The starting design is a nanobody that sits against a DUF779 domain-containing protein, using all three CDRs and part of its framework to cover a site made largely of loops.

Target sequence: MKVTATESCKALIDLLKSKHGELMFHQSGGCCDGSSPMCYPLGEFKVGGQDVLIGELVGCPFYMGKAQYKLWQHTDLTIDVVDGRGASFSLEIPEGKRFIVRSEICTI

Starting nanobody: QVQLQESGGGLVQPGGSLRLSCAASGFISNILREYWVRQAPEKGLEWVSVIFLRNGGIYYADSVKGRFTVSRDNAKNTLYLQMNSLKPEDAAQYYCAKLFYDSDGGLAKVRGQGTQVTVSS

All structures and binding changes here are computed predictions, not lab measurements. Residues are numbered sequentially along each chain, not by an antibody scheme.

The target's Glu44 forms a salt bridge with the binder's Arg33, lies against binder Leu32 and Leu107, and hydrogen bonds through its backbone to binder Tyr101. The target's Phe89 is surrounded by the binder's Tyr35, Leu99 and Lys109. In CDR2, Phe52 rests on target His20 and Leu91, and Tyr59 on target Lys19 and His20, while framework Trp47 covers target Ile93 and Pro94. Each design below is made from the best one so far, the incumbent, and compared with it.

The G106Y variant's predicted grip on the target is tighter than before. Gly106 in CDR3 has no steady contact, whereas the tyrosine lies against target Lys46. Binder Tyr101 gives up its own contact with that lysine, and binder Asp104 gains a backbone hydrogen bond to it. An aromatic ring suits the long hydrocarbon stem of a lysine, which may explain the gain. This design becomes the incumbent.

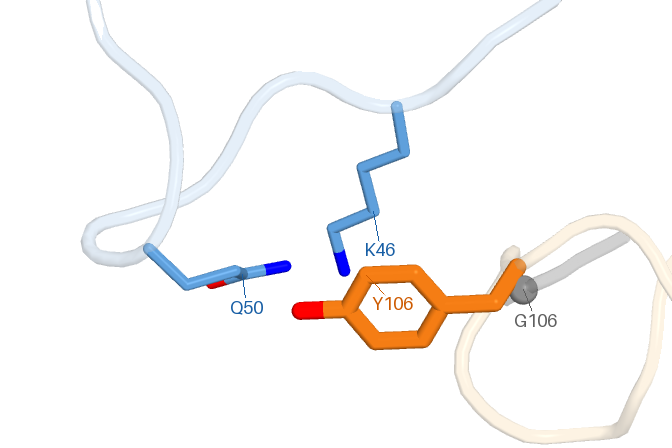
G106Y beside target Lys46 and Gln50, with the old residue in gray, the new side chain in orange and target residues in blue. Only one of the repeated predictions is pictured each time, with dashes for its possible hydrogen bonds; only those that persist from model to model count as bonds in the text.

With R33G+Y59L, the computed binding verdict is much worse, and the model cannot place the binder reliably. Glycine cannot replace Arg33's salt bridge to target Glu44 or its hydrogen bond to the backbone of target Phe89. Binder Tyr59 only grazes target Lys19 and Pro94 in the incumbent, so the arginine seems the costlier loss, though the pair does not separate them.

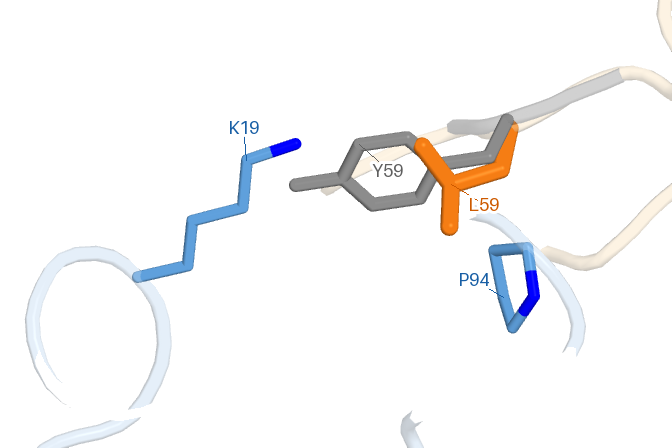
Y59L laid onto the earlier design's pose, with target Lys19 and Pro94.

L32K is expected to weaken the complex. A lysine near target Glu44 might look like a ready salt bridge, but it hardly reaches the glutamate that Leu32 rests against. This CDR1 position probably benefits more from compact, nonpolar packing than from added charge, and the leucine stays.

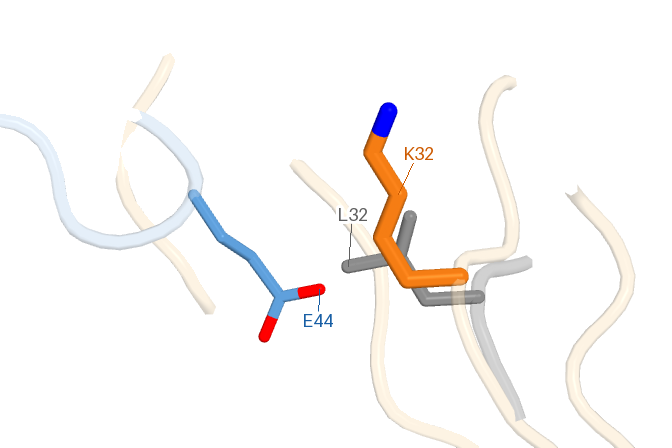
L32K next to target Glu44.

The model suggests that R54H+Y101R leaves affinity higher than before. In CDR2, Arg54 only brushes target His20, while His54 both packs against it and hydrogen bonds to it. Arg101 keeps the tyrosine's packing and backbone hydrogen bond with target Glu44, and brings a complementary charge. Binder Val50 and Phe52 also pick up target Pro94, and binder Asn55 bonds to the backbone of target Lys19. Either change could be responsible, and both are carried forward.

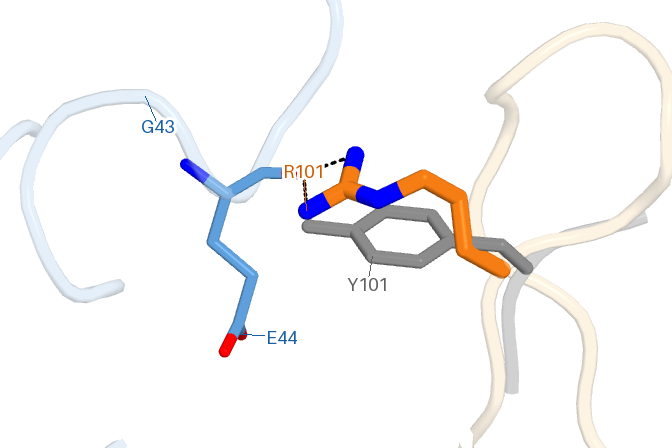
Y101R with target Gly43 and Glu44.

The L32Y+H54N variant's modelled grip is far looser than the incumbent's. No dependable pose emerges, so only the old contacts offer clues. Tyrosine may be too large for the place Leu32 fills against target Glu44, and asparagine may not reproduce the fit of His54 against target His20. Neither change is kept.

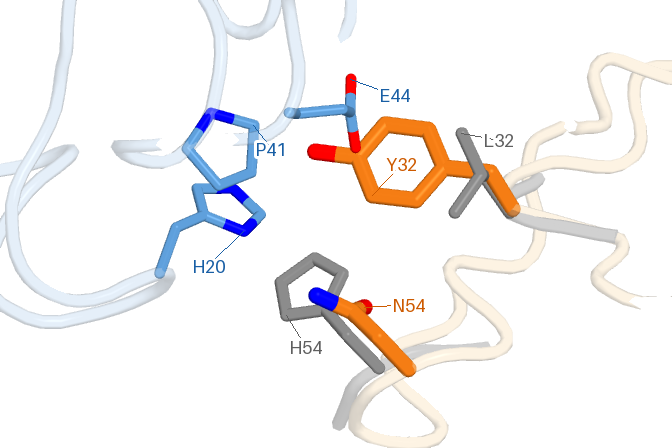
L32Y+H54N laid onto the earlier design's pose, with target His20, Pro41 and Glu44.

For L53P+G57K, the verdict is that predicted binding worsens. Neither original CDR2 residue contacts the target steadily, nor does Pro53, and Lys57 merely skims target Lys19. Meanwhile, binder Phe52 loses target Pro94 and binder Asn55 loses its bond to the Lys19 backbone. Adding a proline and removing a glycine both restrict a backbone, so the loop may be pushed out of shape.

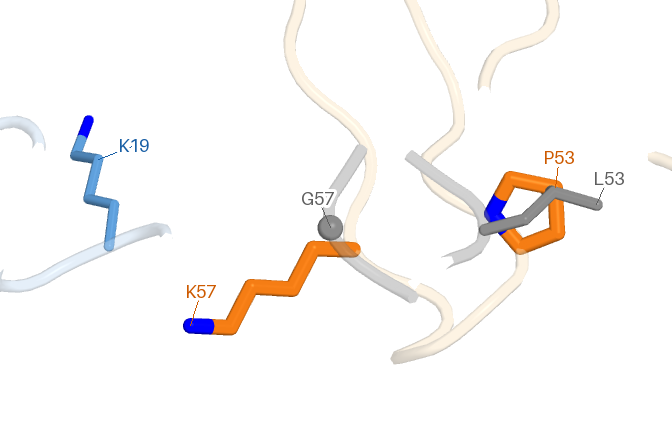
L53P+G57K with target Lys19.

K109A is expected to leave the strength of the complex about unchanged. Alanine still meets target Phe89, as the lysine does, although binder Val50 loses touch with target Pro94. The length and charge of this CDR3 side chain therefore seem dispensable. With no clear gain, the incumbent keeps Lys109.

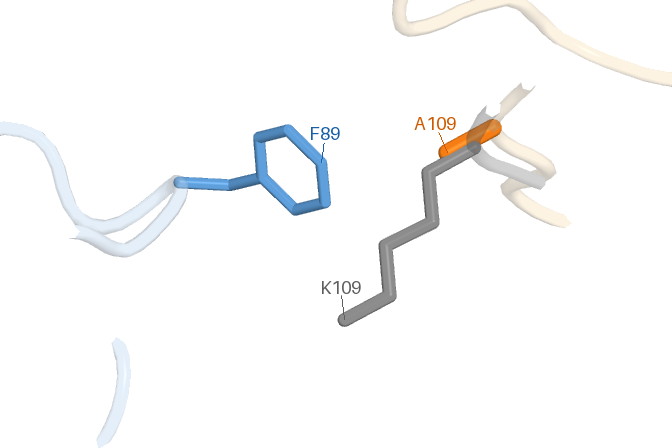
K109A beside target Phe89.

The model puts affinity for A97G+G105Y below the incumbent's. Within CDR3, Tyr105 turns a marginal contact with target Lys46 into proper packing, while Gly97 gives up alanine's light touch on target Phe89. Binder Arg101 also stops packing against target Glu44, and binder Val50 against target Pro94. The new ring may displace its neighbours, or the new glycine may loosen the base of the loop.

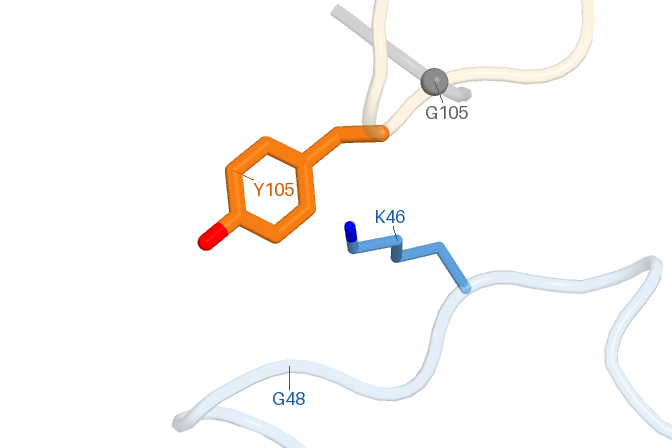
G105Y with target Lys46 and Gly48.

The L107Y variant's predicted hold on the target is far looser, and its placement becomes uncertain. Leu107 in CDR3 nestles among the target's Tyr40, Glu44 and Phe45. Since this change comes alone, the loss can be assigned to it. The likely reason is that a space suited to a branched aliphatic side chain cannot take a longer, rigid ring with a polar tip.

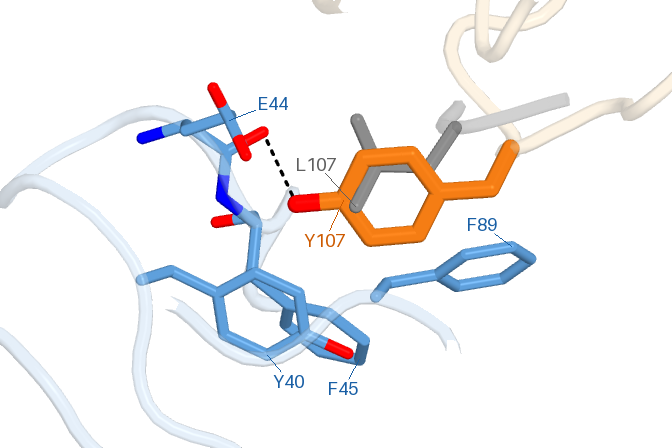
L107Y among target Tyr40, Glu44, Phe45 and Phe89.

The computed verdict on R33K+D104E is much worse binding, with no trustworthy pose even though both charges are conserved. Lysine lacks the flat, branched head that Arg33 offers target Glu44. Binder Asp104 makes a backbone hydrogen bond to target Lys46, and a longer side chain could disturb the loop there. Geometry appears to matter beyond charge at one or both positions.

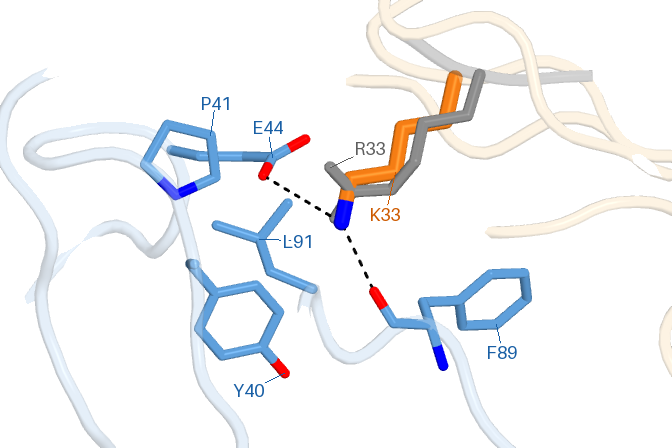
R33K with target Tyr40, Pro41, Glu44, Phe89 and Leu91.

The model suggests that H54K+R101H raises affinity. Lys54 has no steady contact, so the histidine's hydrogen bond and packing with target His20 disappear. So do the contacts of binder Phe52 with target Pro94 and binder Asn55 with target Lys19. His101 simply keeps the arginine's packing and backbone hydrogen bond with target Glu44. The contacts do not explain this gain, but both changes join Tyr106 in the new incumbent.

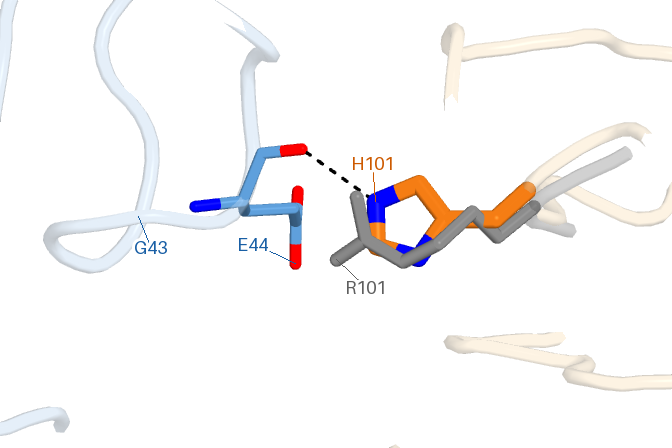
R101H with target Gly43 and Glu44.

The Y106Q+K109E variant's modelled grip is looser than before. Gln106 still lies against target Lys46 and Glu109 against target Phe89, and the binder's framework Glu46 gains a salt bridge to target Arg85. However, binder Tyr35 loses its hydrogen bond to the Phe89 backbone, and binder His101 no longer packs against target Glu44. The binder may be shifting toward a framework contact at the expense of more useful ones.

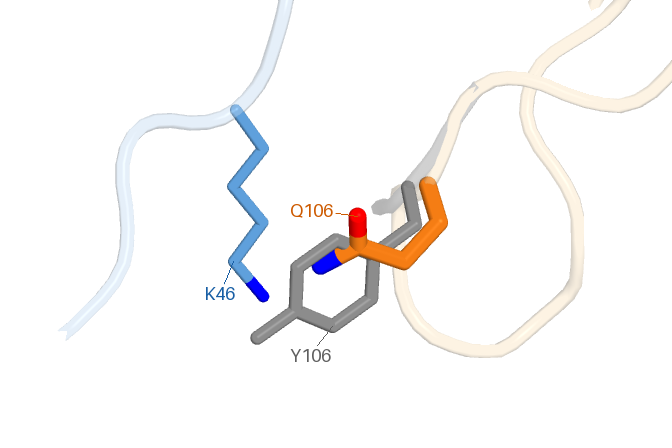
Y106Q beside target Lys46.

With F52H+K109E, predicted binding worsens. Phe52 sits against target His20 and Leu91, while the smaller, more polar histidine only grazes them. Glu109 again keeps contact with target Phe89, and the bridge from binder Glu46 to target Arg85 reappears. Poorer nonpolar packing is a plausible cause, but so is an acid beside the Phe89 ring.

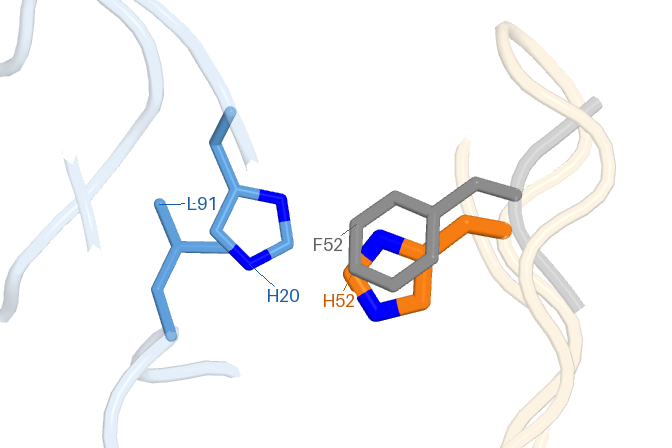
F52H with target His20 and Leu91.

H101Y+K109M is expected to weaken the complex greatly. Tyr101 keeps the packing and backbone hydrogen bond with target Glu44, and Met109 still meets target Phe89. Once more binder Glu46 pairs with target Arg85, while binder Tyr35 loses its bond to the Phe89 backbone. That suggests a shifted pose, but the contacts hardly account for so large a drop.

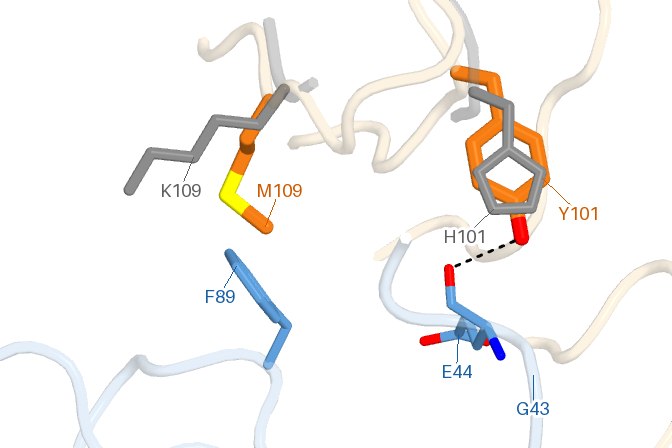
H101Y+K109M with target Gly43, Glu44 and Phe89.

According to the model, F52Q+L99Y leaves affinity far lower, and the binder finds no convincing position. Glutamine removes the ring that rests on target His20 and Leu91, and tyrosine adds bulk where Leu99 meets target Phe89. Lost packing at one patch, crowding at the other, or both could be responsible.

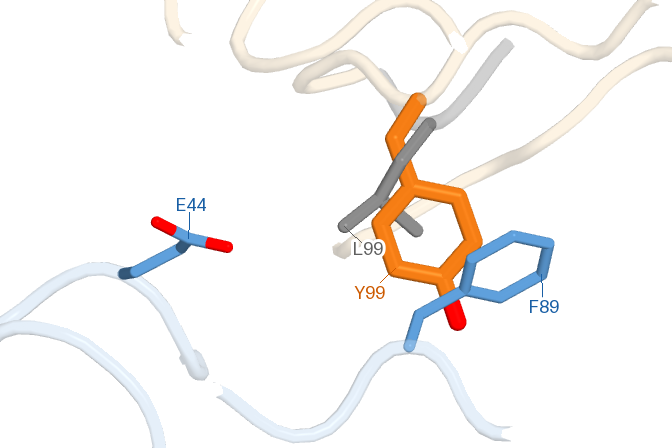
L99Y with target Glu44 and Phe89.

The N55T+Y106G variant's predicted grip is far looser than the incumbent's. Thr55 loses the faint contact that asparagine has with target Lys19, and Gly106 retains only a trace of tyrosine's contact with target Lys46. Given the result for G106Y alone, removing the ring probably contributes, although the threonine may add to the cost.

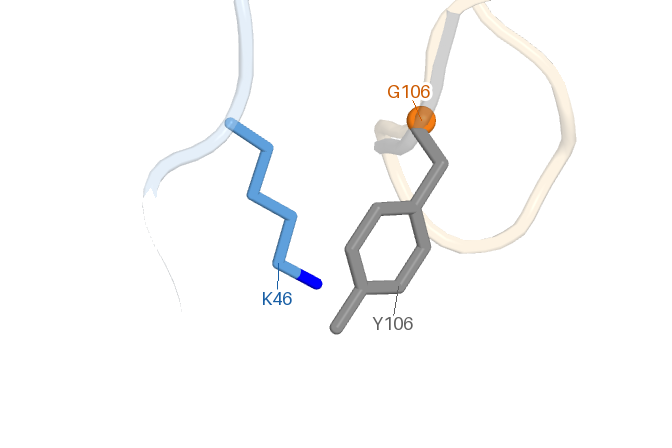
Y106G beside target Lys46.

For L32Y+H101F, the computed verdict is much worse binding, with no reliable pose. Binder Leu32 and His101 both lie against target Glu44, and phenylalanine has no side-chain donor to replace the histidine's hydrogen bond to its backbone. Both designs containing L32Y fare badly, which fits crowding there, but neither tests it alone.

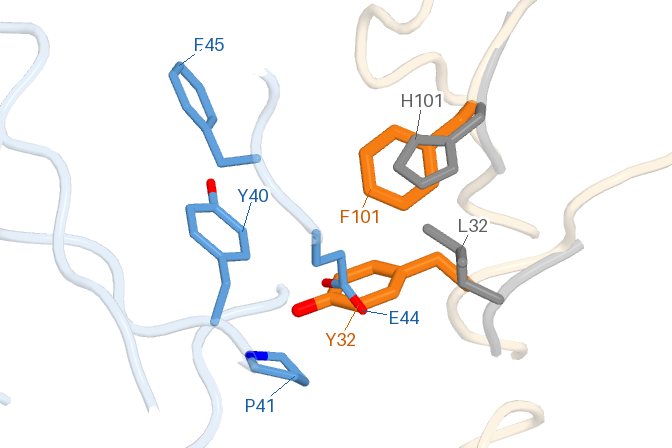
L32Y+H101F laid onto the earlier design's pose, with target Tyr40, Pro41, Glu44 and Phe45.

The best design overall differs from the start by R54K+Y101H+G106Y. It is predicted to bind far better than the start, and its interface is modelled with confidence.

Its sequence: QVQLQESGGGLVQPGGSLRLSCAASGFISNILREYWVRQAPEKGLEWVSVIFLKNGGIYYADSVKGRFTVSRDNAKNTLYLQMNSLKPEDAAQYYCAKLFHDSDGYLAKVRGQGTQVTVSS

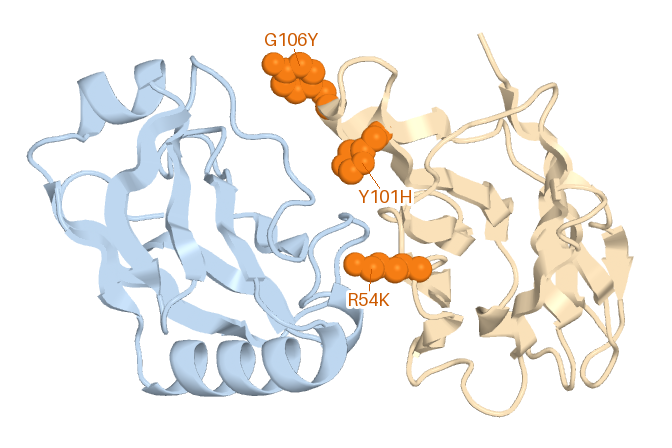
The whole final complex, with the target in pale blue, the binder in pale orange and the side chains that differ from the start as orange spheres.

Against this target, the predictions favor a close fit around the Glu44 to Lys46 loop and around Phe89. For target Glu44, that means binder Arg33 for the salt bridge, leucines at 32 and 107 for packing, and a hydrogen bond donor at 101, histidine in the best design. Target Lys46 favors a tyrosine at binder position 106, the only change that improves predicted binding when tested alone. Target Phe89 is held by binder Tyr35, Ala97 and Leu99, with Arg33 and Tyr35 bonding to its backbone. The binder's aromatic Phe52, Trp47 and Tyr59 cover the patch formed by target His20, Leu91, Ile93 and Pro94.

There seems to be more freedom at binder position 54, which needs no steady contact in the best design, and at 109, which accepts alanine, although every pair with glutamate or methionine there scores lower. The predictions argue against lysine at 32 and tyrosine at 107. Less directly, through paired changes, they also argue against replacing Arg33, putting tyrosine at 32 or 99, making 52 polar or stiffening CDR2. A new contact elsewhere, such as the salt bridge from binder Glu46 to target Arg85, is no reason to accept a poorer fit around the target's Glu44 and Phe89.